# Design review: a nanobody against a Chloroflexota G domain-containing protein

Target, a G domain-containing protein from Chloroflexota: MTVGVVGPCGAGKSTLVAGLKKHGIQGKHIAQEHSYVPYMWKRITNPDVLVYLAVSYPVSRIRRTLNWNENEYEEQLRRLEHAREHADLVLDTNPLNEQEVLDKVLEYLSANINPEKVK

Starting nanobody: QVQLQESGGGLVQAGGSLRLSCAASGSILSGAYAGWYRQAPGKQREFVAISYEGRTDYAGSVKGRFTISRDNAKNTVYLQMNSLEPEDTAVYYCNVIRSGSDYWGQGTQVTVSA

Folding the sequences together gives this model.
């Protein structure tokens, strides 16, 4: 089973992928926010589960001292629209720390994924 | 359940100053994002200022004129607004984000006359 992780910069994608690996789950950080092809995540990776991590512009800047402007943030959201519409889980990370994000994703996988269908 | 109460809005002439306050009903500011947003008539709510872990950030249109601060002992967030312009006219909202929760105040009107 491969869990694809998408979202704008500052959403915590790489941290989630690392946490999934520690739990024996293959996660892939998909750089959809940098692609002009709306469905790149499906064509290139085609994950079994797609997780979209949302973050607001102000939180993205201050959480990790991310230096970008609102136009750049909004362009990333446009590039992510297809992935967000097709995500199995959309998770607002603004009120969540890294462990809480991981816990919610693990809870979703446990409740919604049939182990016999893992590829 | 935490409640946020804003105060300090009002009418001011261009070039003037106002200080907004946002009092939290509980001890919630430590480890929290605290910020201010505003909404002018006919426009979407927009970011003004945010504070987190001793760091601050501002919208480009207010940088250098507005200062966010907080007093953890009083559970209060402030927005000092200097060199006010008519374009700053809006309802200003306090926002606190922590531990699974996203809190908003009711808003306070700021009106800047030419």
């Amino acid at each position: 089973m491969t869990v694809g992780v998408v979202g704008p910069c500052g959403a915590g994608k790489s941290t989630l992928v690392a946490g999934l690996k520690k739990h024996g789950i293959q996660g892939k950080h998909i750089a959809q926010e940098h692609s002009y092809v709306p469905y790149m995540w499906k064509r290139i990776t085609n994950p079994d589960v797609l997780v979209y991590l949302a973050v607001s512009y102000p939180v993205s800047r201050i959480r990790r001292t991310l230096n970008w402007n609102e136009n750049e943030y909004e362009e990333q959201l446009r590039r992510l629209e297809h992935a967000r519409e097709h995500a199995d889980l959309v998770l607002d990370t603004n009120p969540l720390n890294e462990q809480e994000v991981l816990d919610k994703v693990l809870e979703y996988l446990s409740a919604n994924i049939n182990p016999e269908k893992v590829k | 359940q935490v409640q946020l109460q804003e105060s300090g809005g009002g009418l001011v002439q261009a070039g003037g100053s106002l200080r907004l306050s946002c009092a939290a009903s509980g001890s919630i500011l430590s480890g929290a994002y605290a910020g201010w947003y505003r909404q002018a008539p006919g426009k979407q709510r927009e970011f003004v200022a945010i504070s987190y872990e001793g760091r601050t950030d501002y919208a480009g249109s207010v940088k250098g004129r507005f200062t966010i601060s907080r007093d953890n002992a009083k559970n209060t967030v402030y927005l000092q607004m200097n060199s006010l312009e008519p374009e700053d006219t809006a309802v200003y909202y306090c926002n606190v984000i922590r531990s699974g929760s996203d809190y908003w105040g009711q808003g306070t009107q700021v009106t800047v006359s030419a």

The site comprised the target's helical residues P58, V59, R61, I62, R63 and E100, loop residues T65, N94, P95 and L96, and strand residue D92. Numbering is sequential along each chain and follows no antibody scheme.

At the start, the nanobody's framework residues Y37 and F47 rested against target P58, while Y33 in CDR1 met V59 and I62 and hydrogen-bonded to R63. CDR2 gathered around target I62 and formed a salt bridge with R61, and CDR3 lay along N94 and P95. Each variant was built on the best design so far, the incumbent, and compared with it. All structures and effects on binding were computed, and none was measured.

## The helix face and the P95 loop

I50A, in CDR2, came out far behind in the prediction. I50 had nestled against target P58 and I62, and with alanine the model could not place the nanobody reliably. The small side chain probably left a gap between these nonpolar residues.

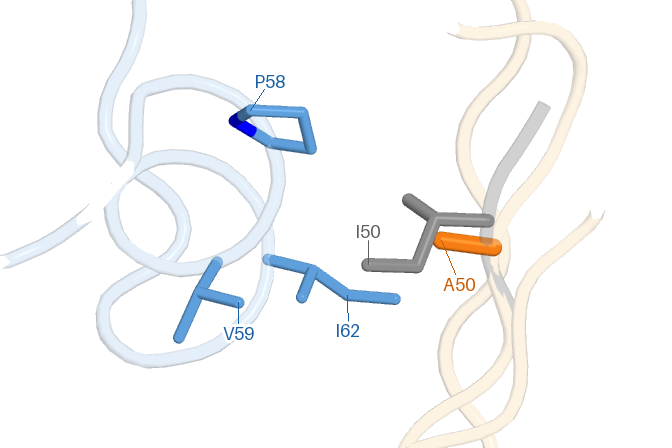
I50A beside target P58, V59 and I62, with the old side chain gray, the new one orange and target residues blue. Here and below, any dashes link polar atoms that lie close in one sampled model; the text goes by what most predictions agree on, which may be fewer bonds.

I97L/S101I, both in CDR3, finished about level and was not kept. Leucine lay against target N94 and P95 as isoleucine had, and binder position 101 still only grazed P95.

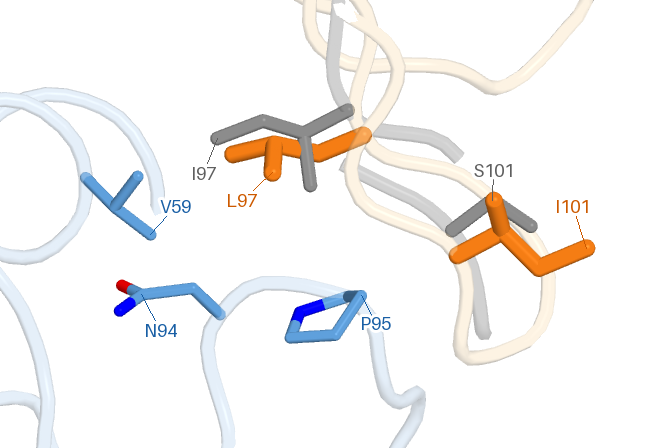
I97L/S101I with target V59, N94 and P95.

Y52N/G100F, spanning CDR2 and CDR3, fell far behind, with no dependable binding geometry. Binder Y52 had leaned on target I62, and binder G100 had made a backbone-to-backbone hydrogen bond with P95. Either losing the aromatic ring or crowding that close backbone approach could have been responsible.

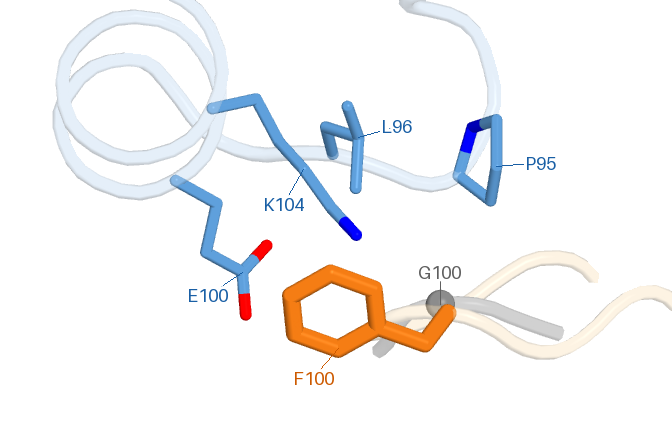
G100F with target P95, L96, E100 and K104.

I50Y in CDR2 also trailed by a wide margin, leaving the complex uncertain. Tyrosine was presumably too bulky for the space beside target P58 and I62. Together with the alanine result, this suggested a position sensitive to size in both directions.

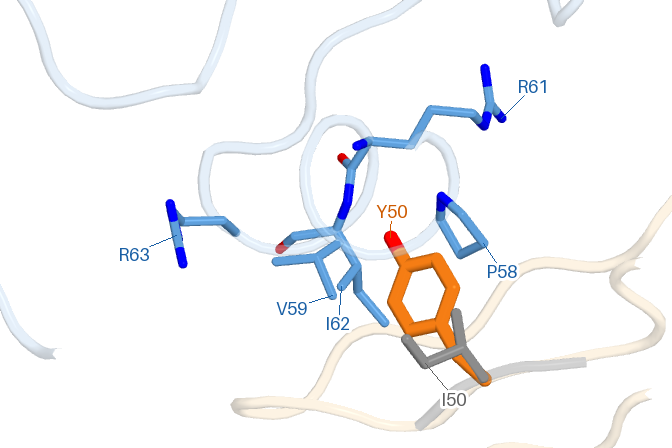
I50Y laid onto the earlier design's pose, with target P58, V59, R61, I62 and R63.

R98G/S101I in CDR3 came out ahead in the prediction and became the incumbent. Both positions merely brushed target P95 before and after, so the contacts did not explain the gain. Glycine may have let the loop settle differently, though it was never tested alone.

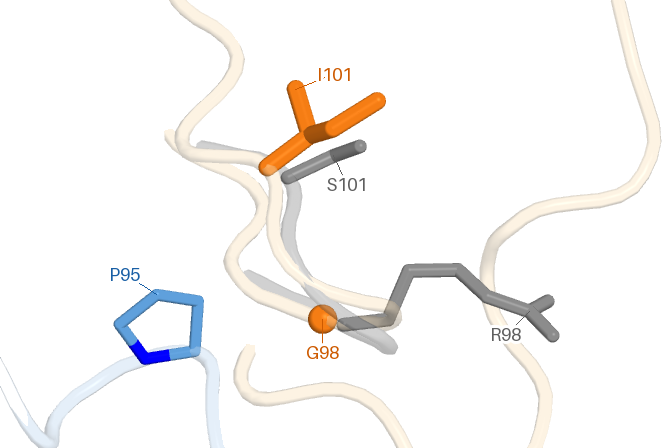
R98G/S101I with target P95.

## The CDR2 contacts and the CDR3 backbone

R55K/S99I, in CDR2 and CDR3, landed far behind the new incumbent. Lysine preserved binder R55's contact with target I62 and the hydrogen bond to its backbone, and added a hydrogen bond to T65. Binder I99 skimmed target N97 and E100 as well as P95. Nothing in these contacts accounted for the drop.

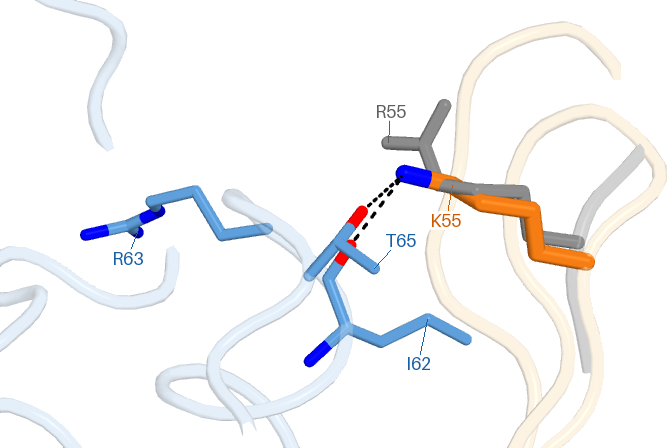
R55K with target I62, R63 and T65.

G100L in CDR3 put the design far behind, without a trustworthy pose. Glycine has no side chain and can adopt backbone angles that other residues resist. Either property may have been needed for its hydrogen bond to the backbone of target P95.

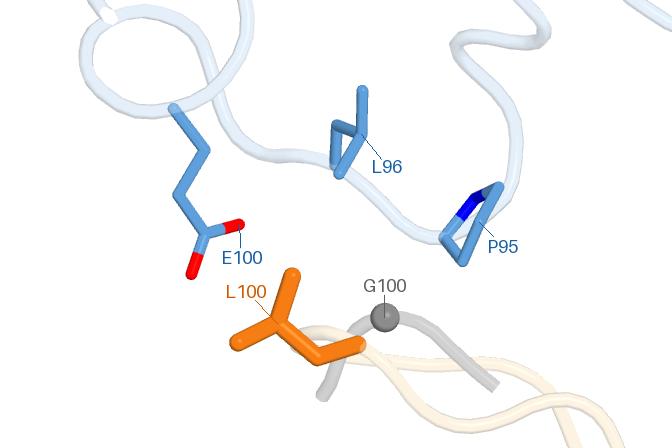
G100L with target P95, L96 and E100.

With I50V/G98Y, in CDR2 and CDR3, the prediction fell far behind and settled on no clear complex. Binder I50 by then touched target V59 as well as P58 and I62, while G98 was hardly in contact with P95. Valine may have underfilled the patch, or tyrosine may have reshaped the loop.

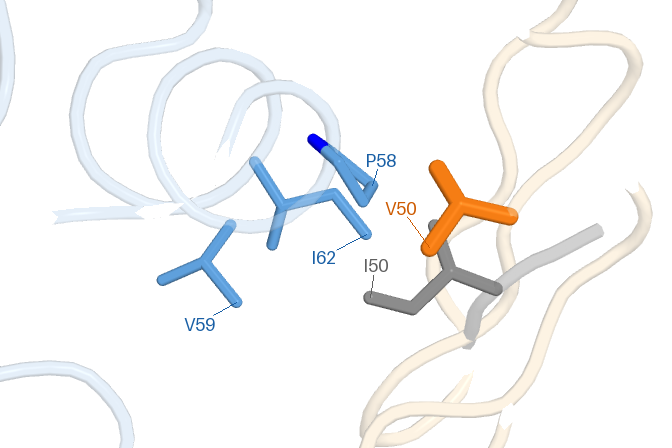
I50V with target P58, V59 and I62.

R55Q/G100A, again in CDR2 and CDR3, ended well behind and could not be positioned with confidence. Both replaced binder residues had hydrogen-bonded to the target backbone, R55 at I62 and G100 at P95. Even alanine may have been too much at position 100, but the shorter, uncharged glutamine was also a plausible cause.

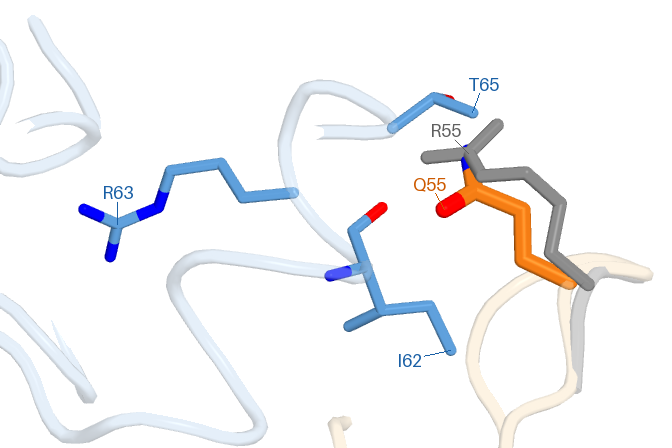
R55Q laid onto the earlier design's pose, with target I62, R63 and T65.

## The CDR3 rim and the contacts with R61 and R63

S99Y/D102E in CDR3 moved ahead in the prediction and was carried forward. Tyrosine, like serine, only glanced off target P95. Binder D102 had made no steady contact, whereas E102 came near the like-charged target D92, normally an unfavorable arrangement. The contacts offered no reason for the improvement, and neither swap could be credited separately.

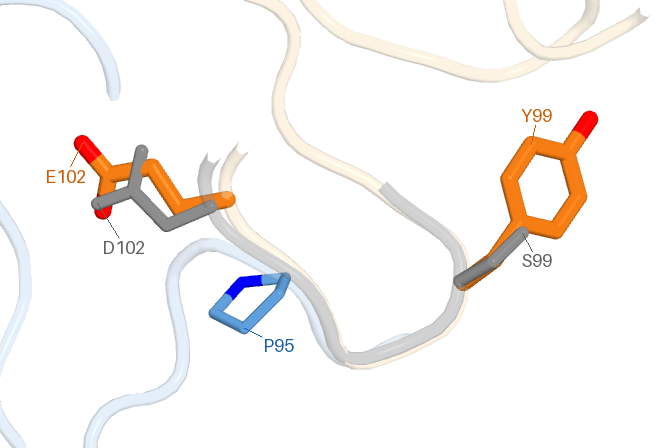
S99Y/D102E with target P95.

Y33F/R55N, in CDR1 and CDR2, came out far behind. Phenylalanine still lay against target V59, I62 and R63, but lacked the hydroxyl for Y33's hydrogen bond to R63. Asparagine still touched I62 but lost the bonds that R55 had been making to the backbone of I62 and R63. Binder I50 also lost contact with V59. The nonpolar contacts that remained apparently could not make up for the missing hydrogen bonds.

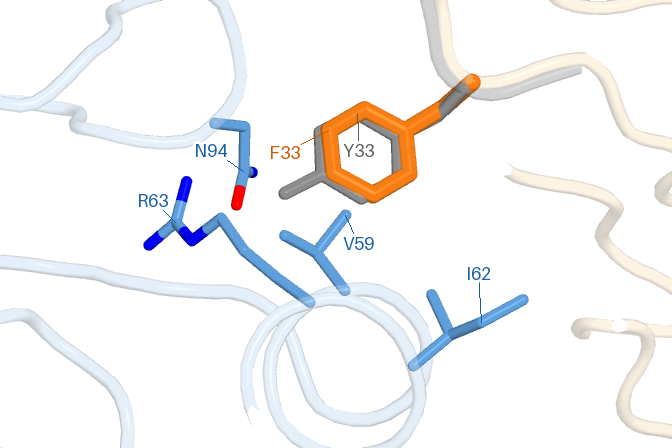
Y33F with target V59, I62, R63 and N94.

G100W/I101W in CDR3 dropped far behind and yielded no convincing complex. Binder I101 had been marginal to the interface, but G100 had bonded directly to target P95. The adjacent bulky rings probably obstructed that approach.

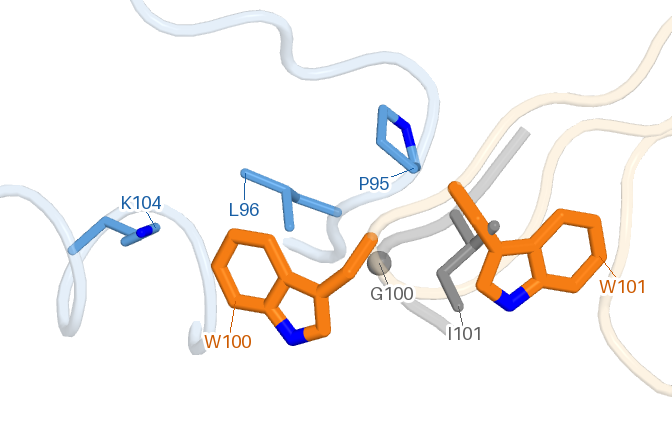
G100W/I101W with target P95, L96 and K104.

For D57I/G98D, in CDR2 and CDR3, the prediction was again far behind, with the nanobody's placement unresolved. Isoleucine could not reproduce binder D57's salt bridge with target R61. Aspartate also added a charge and restricted the backbone where G98 had skirted P95, so the loss could not be assigned to the salt bridge alone.

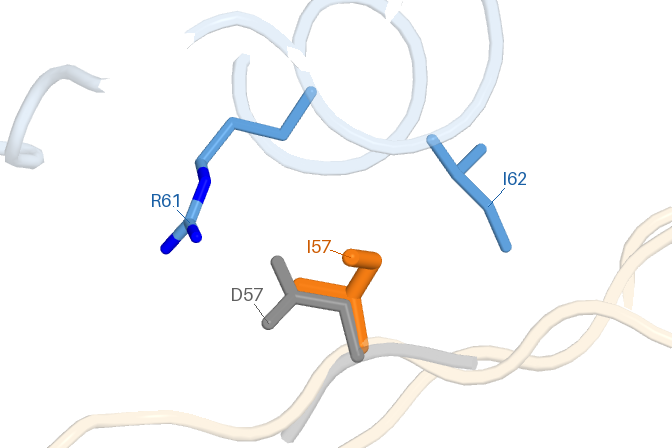
D57I with target R61 and I62.

## The nonpolar contacts and their polar neighbors

I50M/G100V, in CDR2 and CDR3, finished a long way behind and gave no credible pose. Flexible methionine may have fitted target P58, V59 and I62 less snugly than isoleucine, while branched valine may have hindered the backbone bond to P95.

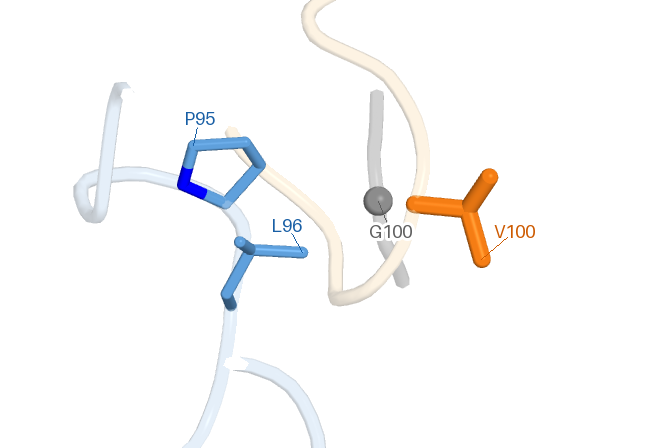
G100V laid onto the earlier design's pose, with target P95 and L96.

I97L alone, in CDR3, came out ahead in the prediction and became the incumbent. Leucine met the same target residues, N94 and P95, so the gain perhaps reflected a subtly better shape. The swap had made no net difference when paired with S101I in the starting design, which suggested that its value depended on the surrounding loop.

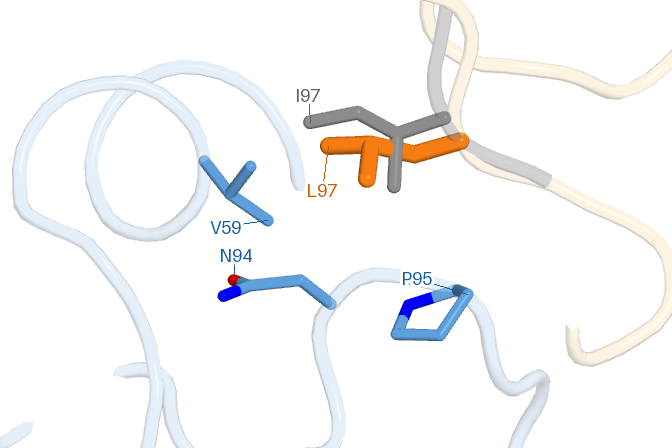
I97L with target V59, N94 and P95.

S51N/L97Y, in CDR2 and CDR3, slipped far behind. Binder position 51 stayed at the fringe of target I62, while tyrosine kept the contacts with N94 and P95 and also reached V59. The contacts left the loss unexplained, although either larger side chain might have strained the fit.

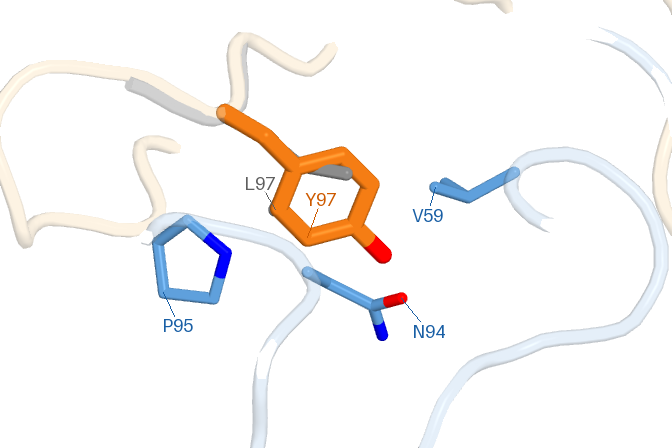
L97Y with target V59, N94 and P95.

Y33F/D57N, in CDR1 and CDR2, came out far behind, with no reliable model of the complex. Both swaps roughly preserved shape, but removed the hydroxyl that had bonded to target R63 and the charge that had paired with R61. This pointed to the importance of at least one of those polar interactions.

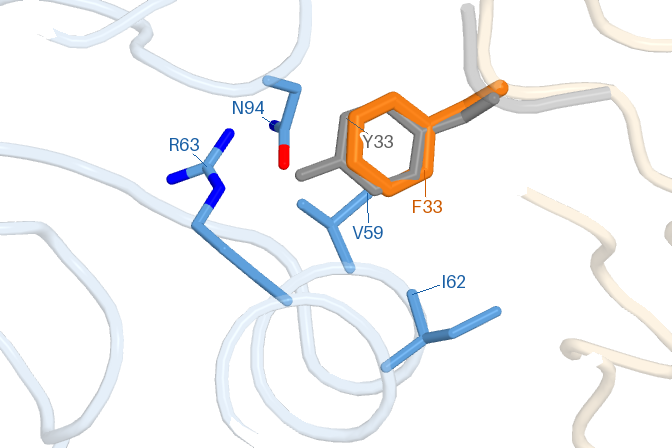
Y33F with target V59, I62, R63 and N94.

## What the target wants from a binder

The best design carried I97L/R98G/S99Y/S101I/D102E, all in CDR3. It came out far ahead of the start in the prediction, with a confidently modelled interface.

Final nanobody: QVQLQESGGGLVQAGGSLRLSCAASGSILSGAYAGWYRQAPGKQREFVAISYEGRTDYAGSVKGRFTISRDNAKNTVYLQMNSLEPEDTAVYYCNVLGYGIEYWGQGTQVTVSA

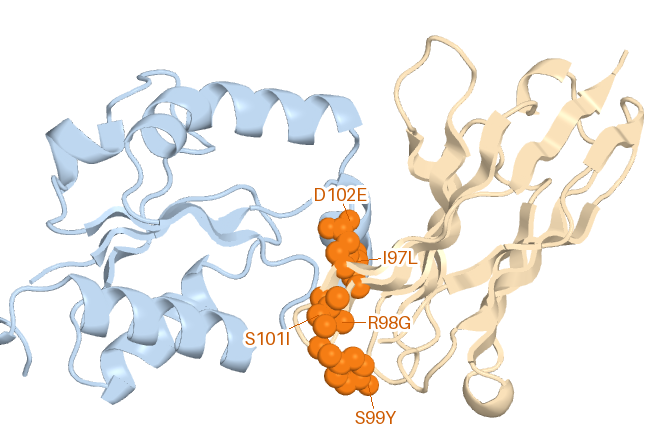
The whole final complex, with the target pale blue, the binder pale orange and side chains that differ from the start as orange spheres.

Against the target's P58, V59 and I62, the predictions favored isoleucine at binder position 50, flanked by the aromatic F47, Y33 and Y52. Around that patch they favored polar partners: Y33's hydroxyl for target R63, the long R55 for the backbone of I62 and R63, and the acidic D57 for R61. These polar residues and Y52 were changed only in pairs with other swaps, so their individual importance remained uncertain.

At the target's N94 and P95, the predictions favored leucine at binder position 97 and glycine at 100, where every variant with a side chain fell far behind. The neighboring binder positions 98, 99, 101 and 102 offered room for change, although their contacts did not explain the gains. The main things to avoid were shrinking or enlarging I50, replacing G100, and removing the polar groups that held the target helix.